An antibody Fv against a winged helix DNA-binding domain-containing protein

The starting design was an antibody Fv that sat with its heavy chain against the end of a target helix and the loop that follows it, while its light chain reached a neighbouring helix and strand. The target was a winged helix DNA-binding domain-containing protein, possibly just one domain of it. All the structures and effects described here were computed, and none was checked in the laboratory.

Target sequence: MIEAFQNINKAFESKVRLGIMAVLMVNEEADFNFLKEQLSLTDGNLASHTRALEELGYIECSKGFVGRKPRTVFRATKQGREAFKSHIEALENFLKST

Starting design: VH: DVQLQESGPSLVKPSQTLSLTCSVTGDSIDDRPWSWIRKFPGNRLEYMGYVTFLGYARYNPSLKSRISITRDTSKNQYYLDLNSVTTEDTATYYCANKGPTYWGQGTLVTVSA VL: DIVLTQSPATLSVTPGNSVSLSCRASQSVSDDLHWYQQKSHESPRLLIKAASILMSGIPSRFSGSGSGTDFTLSINSVETEDFGMYFCQQDYFTNLTFGGGTKLEIK

Computed backbone of the complex, before any changes:
Amino acid sequence: MIEAFQNINKAFESKVRLGIMAVLMVNEEADFNFLKEQLSLTDGNLASHTRALEELGYIECSKGFVGRKPRTVFRATKQGREAFKSHIEALENFLKST
Amino acid sequence: DVQLQESGPSLVKPSQTLSLTCSVTGDSIDDRPWSWIRKFPGNRLEYMGYVTFLGYARYNPSLKSRISITRDTSKNQYYLDLNSVTTEDTATYYCANKGPTYWGQGTLVTVSA
Amino acid sequence: DIVLTQSPATLSVTPGNSVSLSCRASQSVSDDLHWYQQKSHESPRLLIKAASILMSGIPSRFSGSGSGTDFTLSINSVETEDFGMYFCQQDYFTNLTFGGGTKLEIK
Repeated sequence: MIEAFQNINKAFESKVRLGIMAVLMVNEEADFNFLKEQLSLTDGNLASHTRALEELGYIECSKGFVGRKPRTVFRATKQGREAFKSHIEALENFLKST
Repeated sequence: DVQLQESGPSLVKPSQTLSLTCSVTGDSIDDRPWSWIRKFPGNRLEYMGYVTFLGYARYNPSLKSRISITRDTSKNQYYLDLNSVTTEDTATYYCANKGPTYWGQGTLVTVSA
Repeated sequence: DIVLTQSPATLSVTPGNSVSLSCRASQSVSDDLHWYQQKSHESPRLLIKAASILMSGIPSRFSGSGSGTDFTLSINSVETEDFGMYFCQQDYFTNLTFGGGTKLEIK
């Protein structure tokens, strides 16, 4: 029980980072505006959390333009998908032990 | 590189379960969300549902009580089960990624007595 | 559910002329509206994603525009290979939906 709790991934204690990963677990990719709208975030809040996930190696981003508008696209890495799966499994195991 | 192939019966009787398999090559089914889409006579497309990276499925609400999408990662396959079919379920069934950008060739399933 | 209404249902055109196909959403889908082409005996092919992004390998005579509820697929100087069905599709909401389609046929 205590070991199951300690295995909970600290990166996903933020509901924003958890939400970003959840969107990327059901979509092959999502751009900045899609994530912002789906999660009801400000630009700064989303940018901060995507940077944190990228530094952890959980997401990757591609930056470019569509016409004159900047477009940033995010994808979960295999490491990020495995980390998210392990987080869900840790929570399930914790619940089963209580 | 990614290839999808549908397989299963071409004829199903009313009230039975329609069961289809999608075999995926060139990619691991763990690495994408995968979907089932059907095209009715008259060219209408319906997005039936998909299975996520985690293996959880999401379904079109119109089919929720009748549909099951599952996968077997050891075989690199995912499946459609559609229960209690009627002649209105006659369609060409496609497997595809969620997006969808990779499509199988489609398989015609006729529901007839 | 988000209903996508495509118009016209059938569009007859002489090759070389330009056409526009309409897709209207029952609620805003932002720019998460995609266009597919399906020719006879083929699987659908993605032409335009996110309202206006032309997919690699798709001829530049295709373009998309719109946001929110009103979207347009434009084909400049239609070629004989362009005849077939055209569908819009949204993935802004969890329940992904297709429009009813527009048949582009030779006049």

Residues are numbered sequentially along each chain, without an antibody numbering scheme. Heavy-chain Phe53 and Leu54, in CDR-H2, lay on a largely hydrophobic patch around target Met25. Heavy-chain Arg32, Pro33 and Asn97 gathered around target Glu28 in the loop, and heavy-chain Asp31 formed salt bridges with target Lys78 and Arg81. The light chain met target Phe34, Glu37, Val66 and Arg71, among others.

Heavy-chain T52S was predicted to weaken binding sharply. Thr52, in CDR-H2, had only grazed target Met25 and Val26, yet with serine the Fv had no reliable placement. Such light contact hardly explains the loss, though the missing methyl group may have helped to shape the loop.

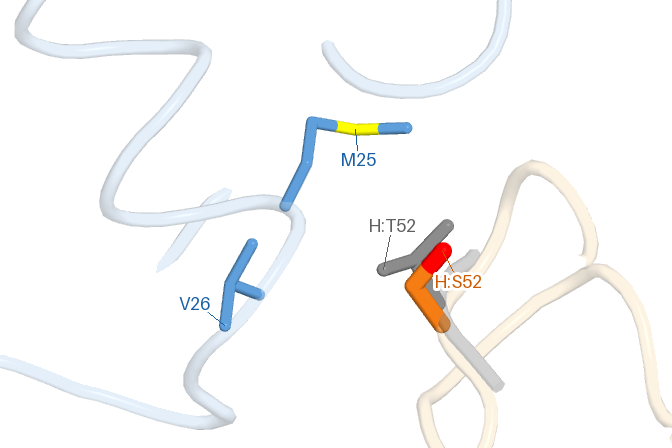
Heavy-chain T52S beside target Met25 and Val26, with the old side chain in gray, the new one in orange and target residues in blue. Throughout, dashed lines are the polar contacts of just the one model drawn; the text counts only contacts that most of the models share.

Heavy-chain P33E also came out far behind the starting design in the prediction. Pro33, in CDR-H1, had rested against target Val26 and Glu28, and the glutamate variant found no dependable binding position. A negative charge was probably unwelcome between a hydrophobic side chain and another carboxylate.

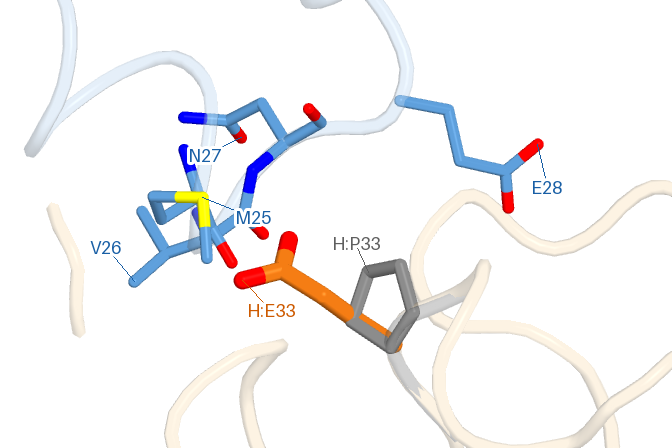
Heavy-chain P33E, overlaid on the earlier design's pose, with target Met25, Val26, Asn27 and Glu28.

With heavy-chain P33V, the modelled interface improved. Valine kept the packing against target Glu28 and added a hydrogen bond to it from its backbone, although both it and heavy-chain Lys98 stopped packing against target Val26. Proline has no backbone NH to donate, so valine plausibly helped by supplying one while staying small and uncharged. This variant became the running best.

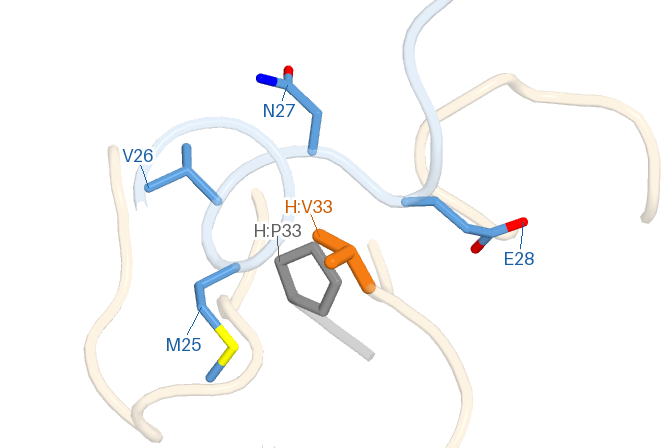
Heavy-chain P33V with target Met25, Val26, Asn27 and Glu28.

Heavy-chain L54W was predicted to weaken binding. Leucine had touched target Met25 and Phe84, whereas tryptophan kept only Met25. Heavy-chain Val33 traded its contacts with target Glu28 for Val26, and heavy-chain Phe53 lost a backbone hydrogen bond with target Met25. The bulky ring seems to have nudged the neighbouring loops out of place.

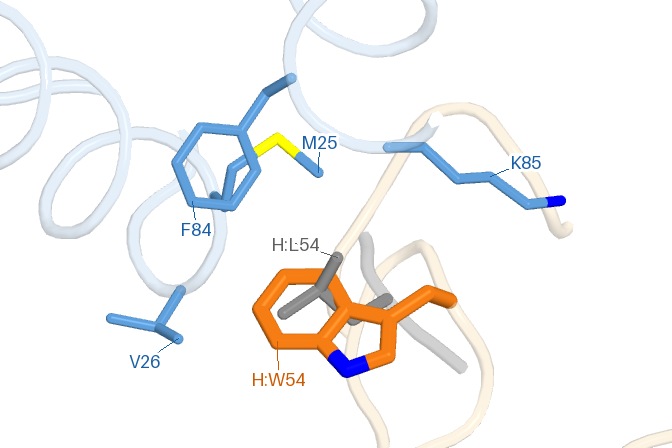
Heavy-chain L54W with target Met25, Val26, Phe84 and Lys85.

The modelled interface deteriorated with heavy-chain T52I. Isoleucine packed on target Val26 as threonine had, and heavy-chain Asp31 regained a salt bridge with target Lys78, but the backbone bond between heavy-chain Phe53 and target Met25 disappeared. Since serine had also failed, this position may need both the compact branched shape and the hydroxyl of threonine.

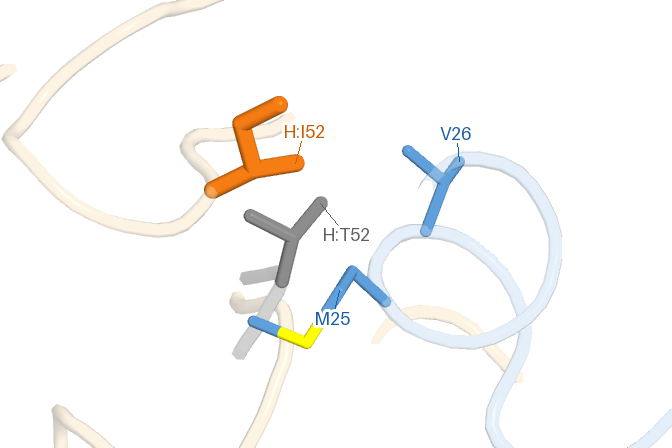
Heavy-chain T52I with target Met25 and Val26.

Heavy-chain F53Y came out ahead in the prediction and was carried forward. Tyrosine kept the backbone bond with target Met25 and the packing on Met25 and Arg81, while giving up contacts with target Glu28 and Lys85. Heavy-chain Val33 picked up target Val26. A hydroxyl may suit the charged rim of this patch, but it showed no hydrogen bond of its own, so the contacts leave the gain largely unexplained.

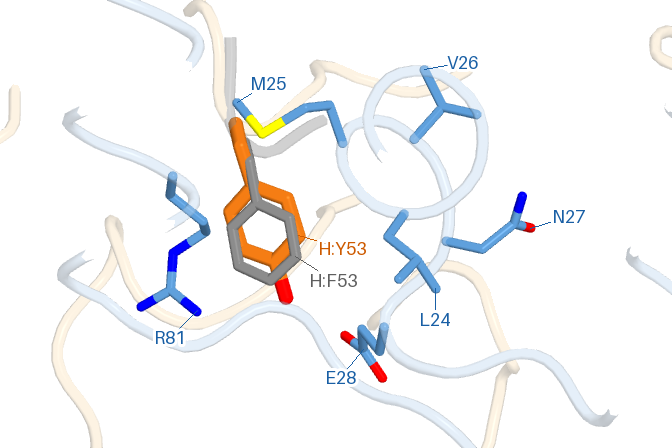
Heavy-chain F53Y with target Leu24 through Glu28 and Arg81.

Heavy-chain T52Y + Y53W, together with light-chain K49H, fell far behind the running best in the prediction. The old residues had provided packing on target Val26, Met25 and Arg81, and light-chain Lys49 had formed a salt bridge with target Glu29. The variant could not be placed with confidence. Crowding in CDR-H2 and loss of the lysine's charge were both possible causes, and they could not be separated.

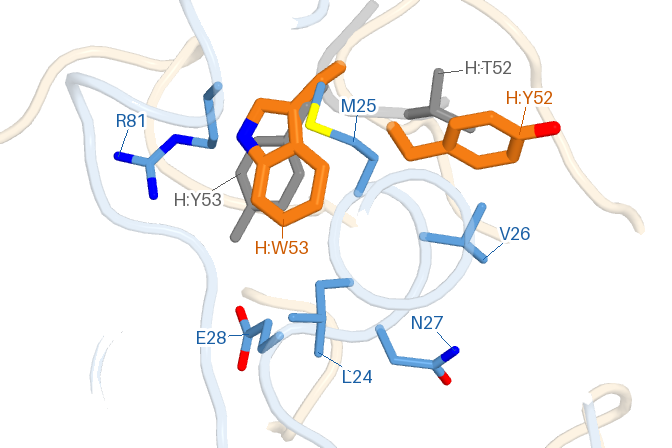
Heavy-chain T52Y + Y53W with target Leu24 through Glu28 and Arg81.

Heavy-chain Y53D was predicted to weaken binding greatly, and no trustworthy complex emerged. Aspartate might seem a natural partner for target Arg81, but tyrosine had been lying against that residue and Met25. A short, charged side chain presumably could not replace the broad face of the ring.

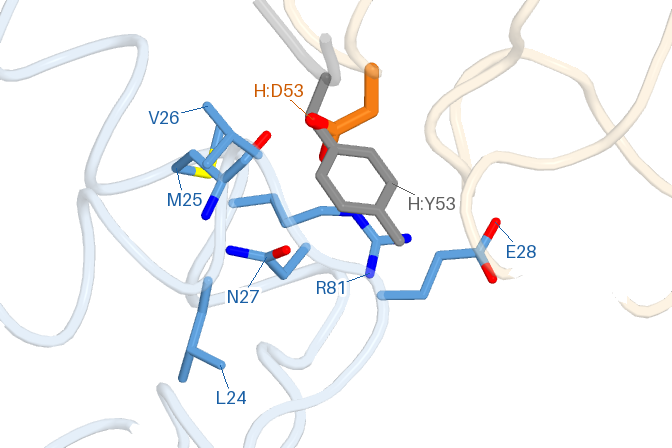
Heavy-chain Y53D, overlaid on the earlier design's pose, with target Leu24 through Glu28 and Arg81.

Under heavy-chain L54F, the modelled interface deteriorated. Leucine in the running best touched target Met25, Phe84 and Lys85, and phenylalanine lost Phe84. Both aromatic replacements had now given up that same contact, suggesting that a branched aliphatic side chain fitted between these helices better than a flat ring.

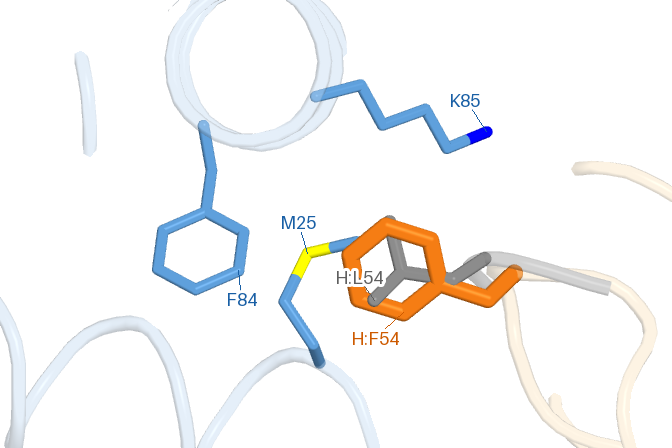
Heavy-chain L54F with target Met25, Phe84 and Lys85.

Heavy-chain Y53A came out far behind in the prediction. With the ring that had covered target Met25 and Arg81 cut back to a methyl group, the Fv had no convincing position. Alanine carries no charge, so missing ring packing is the simplest explanation shared with the aspartate result.

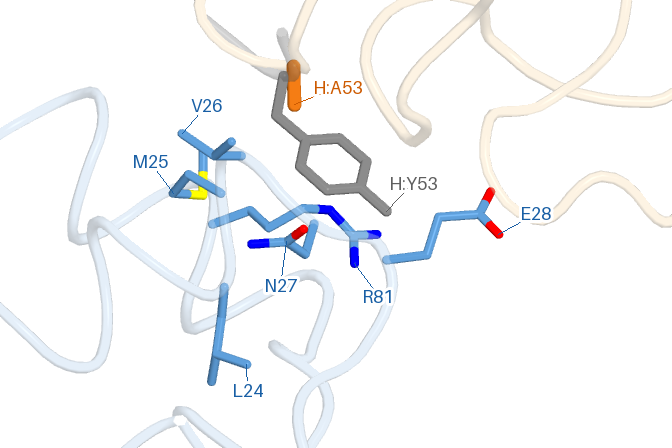
Heavy-chain Y53A with target Leu24 through Glu28 and Arg81.

Predicted binding also weakened sharply with heavy-chain N97G. Asn97, in CDR-H3, had both packed against target Glu28 and hydrogen-bonded to it, and the glycine variant had no well-defined placement. The amide probably served as an anchor for that carboxylate, although glycine may also have loosened the loop.

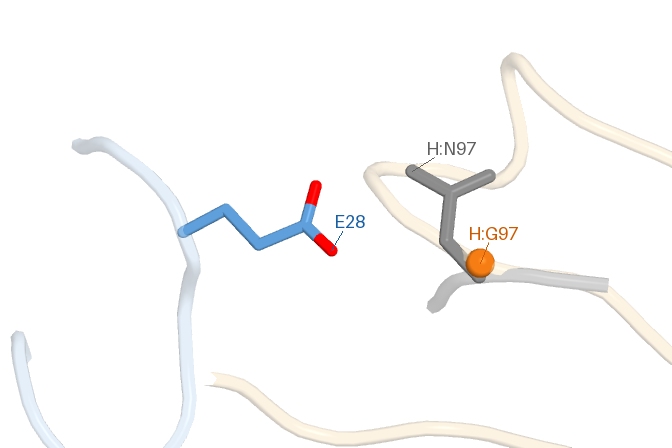
Heavy-chain N97G, overlaid on the earlier design's pose, with target Glu28.

Heavy-chain P100G was predicted to strengthen binding and became the running best. Neither residue at this CDR-H3 position kept steady contact with the target. Next door, however, heavy-chain Gly99 gained a backbone hydrogen bond to target Glu28, and light-chain Tyr92 settled against target Phe34, while heavy-chain Arg32 lost its salt bridge with Glu28. Removing the rigid proline probably let the loop turn a backbone NH toward the carboxylate.

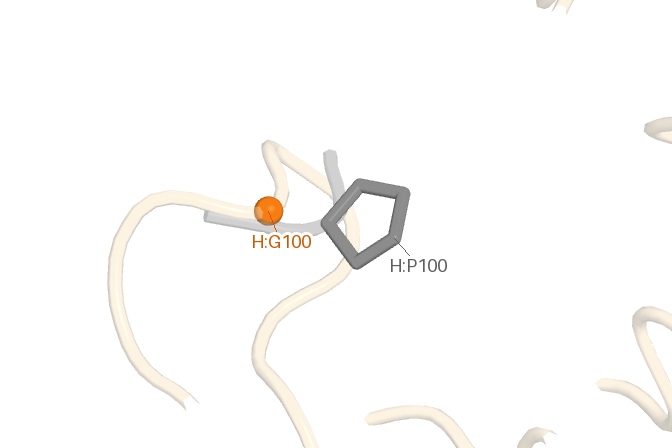
Heavy-chain P100G, with no target residue near enough to be drawn.

Light-chain I53V left predicted binding essentially unchanged and was not kept. Valine in this CDR-L2 position packed on target Val66 and Arg71 just as isoleucine had, so the extra carbon apparently contributed little.

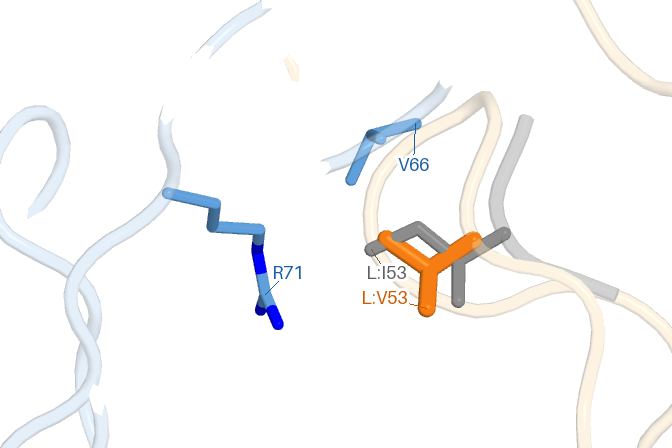
Light-chain I53V with target Val66 and Arg71.

Heavy-chain D31Q + Y53Q + K98D made the modelled interface deteriorate severely, leaving no reliable binding position. The mutations removed the charge paired with target Arg81, the ring on target Met25, and the lysine that hydrogen-bonded to target Asn27 and the Val26 backbone. They also put an acid near an acidic target loop. Any of these could have contributed.

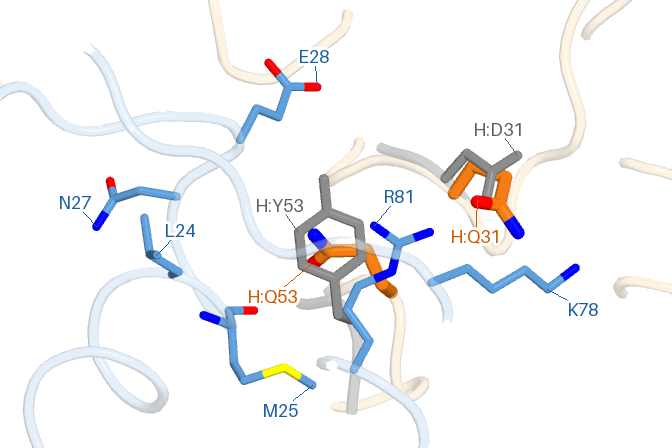
Heavy-chain D31Q + Y53Q, overlaid on the earlier design's pose, with target residues including Met25, Glu28, Lys78 and Arg81.

Heavy-chain I29V came out about level in the prediction, and the running best stayed as it was. Neither side chain at this CDR-H1 position touched the target consistently, which fits the lack of effect.

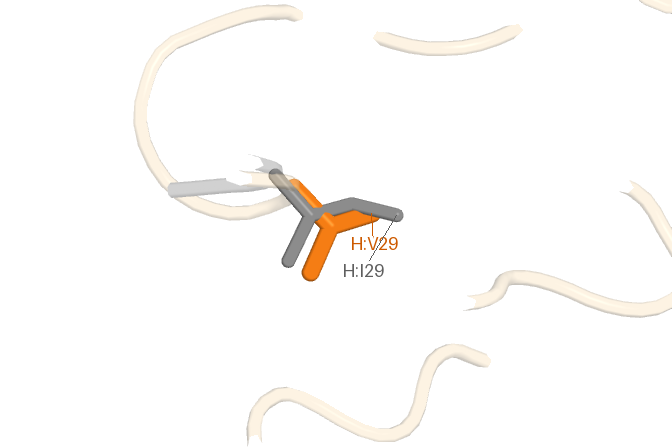
Heavy-chain I29V, with no target residue within drawing range.

Heavy-chain R58Y with light-chain D32N + I53V was predicted to strengthen binding, and all three mutations were carried forward. Heavy-chain Tyr58 brushed target Val26, where arginine had made no lasting contact. Light-chain Asn32 kept the packing on target Phe34, and light-chain Val53 kept target Arg71 but lost Val66. Elsewhere, heavy-chain Arg32 left target Glu28, and light-chain Lys49 came near the like charge of target Arg75. Removing an acid that had started out close to target Glu37 may have helped. I53V alone had been neutral, but no single mutation could be credited.

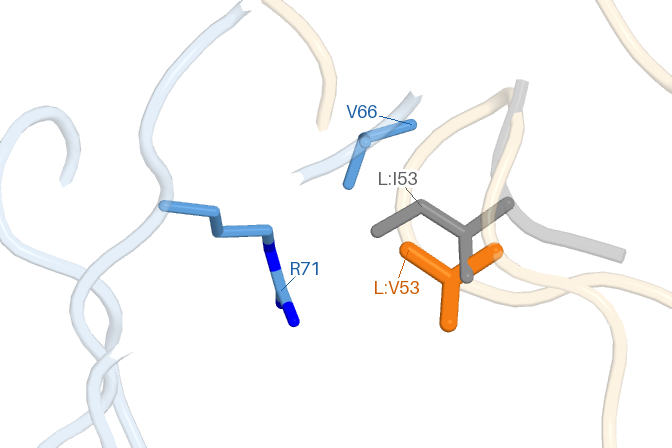
Light-chain I53V, one of this variant's mutations, with target Val66 and Arg71.

Heavy-chain D31I came out behind in the prediction. Aspartate had formed salt bridges with target Lys78 and Arg81, whereas isoleucine only skimmed Arg81. Heavy-chain Tyr53 gained packing on target Leu24, but that apparently could not make up for losing the charge pairing.

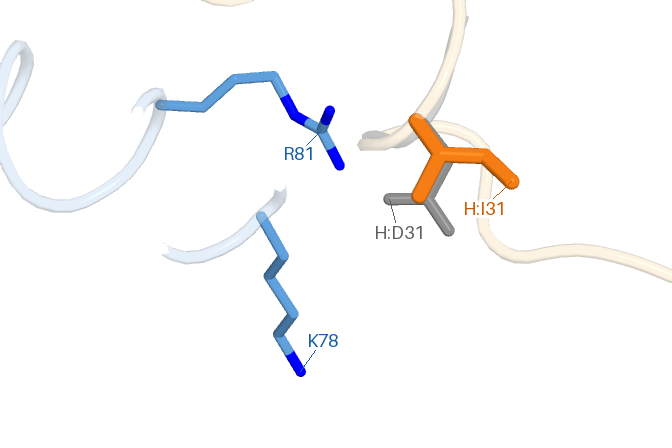
Heavy-chain D31I with target Lys78 and Arg81.

The best design overall therefore carried heavy-chain P33V + F53Y + R58Y + P100G and light-chain D32N + I53V. It came out far ahead of the starting design in the prediction, with a confidently modelled interface.

Final design: VH: DVQLQESGPSLVKPSQTLSLTCSVTGDSIDDRVWSWIRKFPGNRLEYMGYVTYLGYAYYNPSLKSRISITRDTSKNQYYLDLNSVTTEDTATYYCANKGGTYWGQGTLVTVSA VL: DIVLTQSPATLSVTPGNSVSLSCRASQSVSDNLHWYQQKSHESPRLLIKAASVLMSGIPSRFSGSGSGTDFTLSINSVETEDFGMYFCQQDYFTNLTFGGGTKLEIK

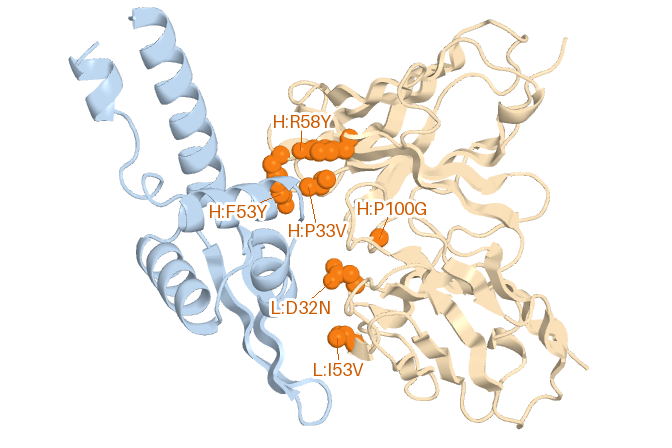
The whole final complex, with the target in pale blue, the Fv in pale orange and the side chains that differ from the start as orange spheres.

The predictions favored a binder that gripped the target from Met25 to Glu28. On the heavy chain, the hydrophobic patch was best served by threonine at 52, an aromatic ring at 53, preferably tyrosine, and leucine at 54 to reach target Phe84. Target Glu28 favored neutral hydrogen-bond donors: the amide of heavy-chain Asn97 and the backbones of heavy-chain Val33 and Gly99, with glycine preferred to proline at 100. Target Lys78 and Arg81 favored an acid at heavy-chain 31. Heavy-chain Lys98 and light-chain Asn32, Lys49 and Tyr92 supplied further contacts, though their individual worth was not isolated, and light-chain 53 accepted either valine or isoleucine.

The predictions argued against an acid at heavy-chain 33, smaller or larger replacements at heavy-chain 52, loss of the ring at heavy-chain 53, aromatic bulk at heavy-chain 54, and stripping away the polar side chains that met target Glu28, Lys78 and Arg81.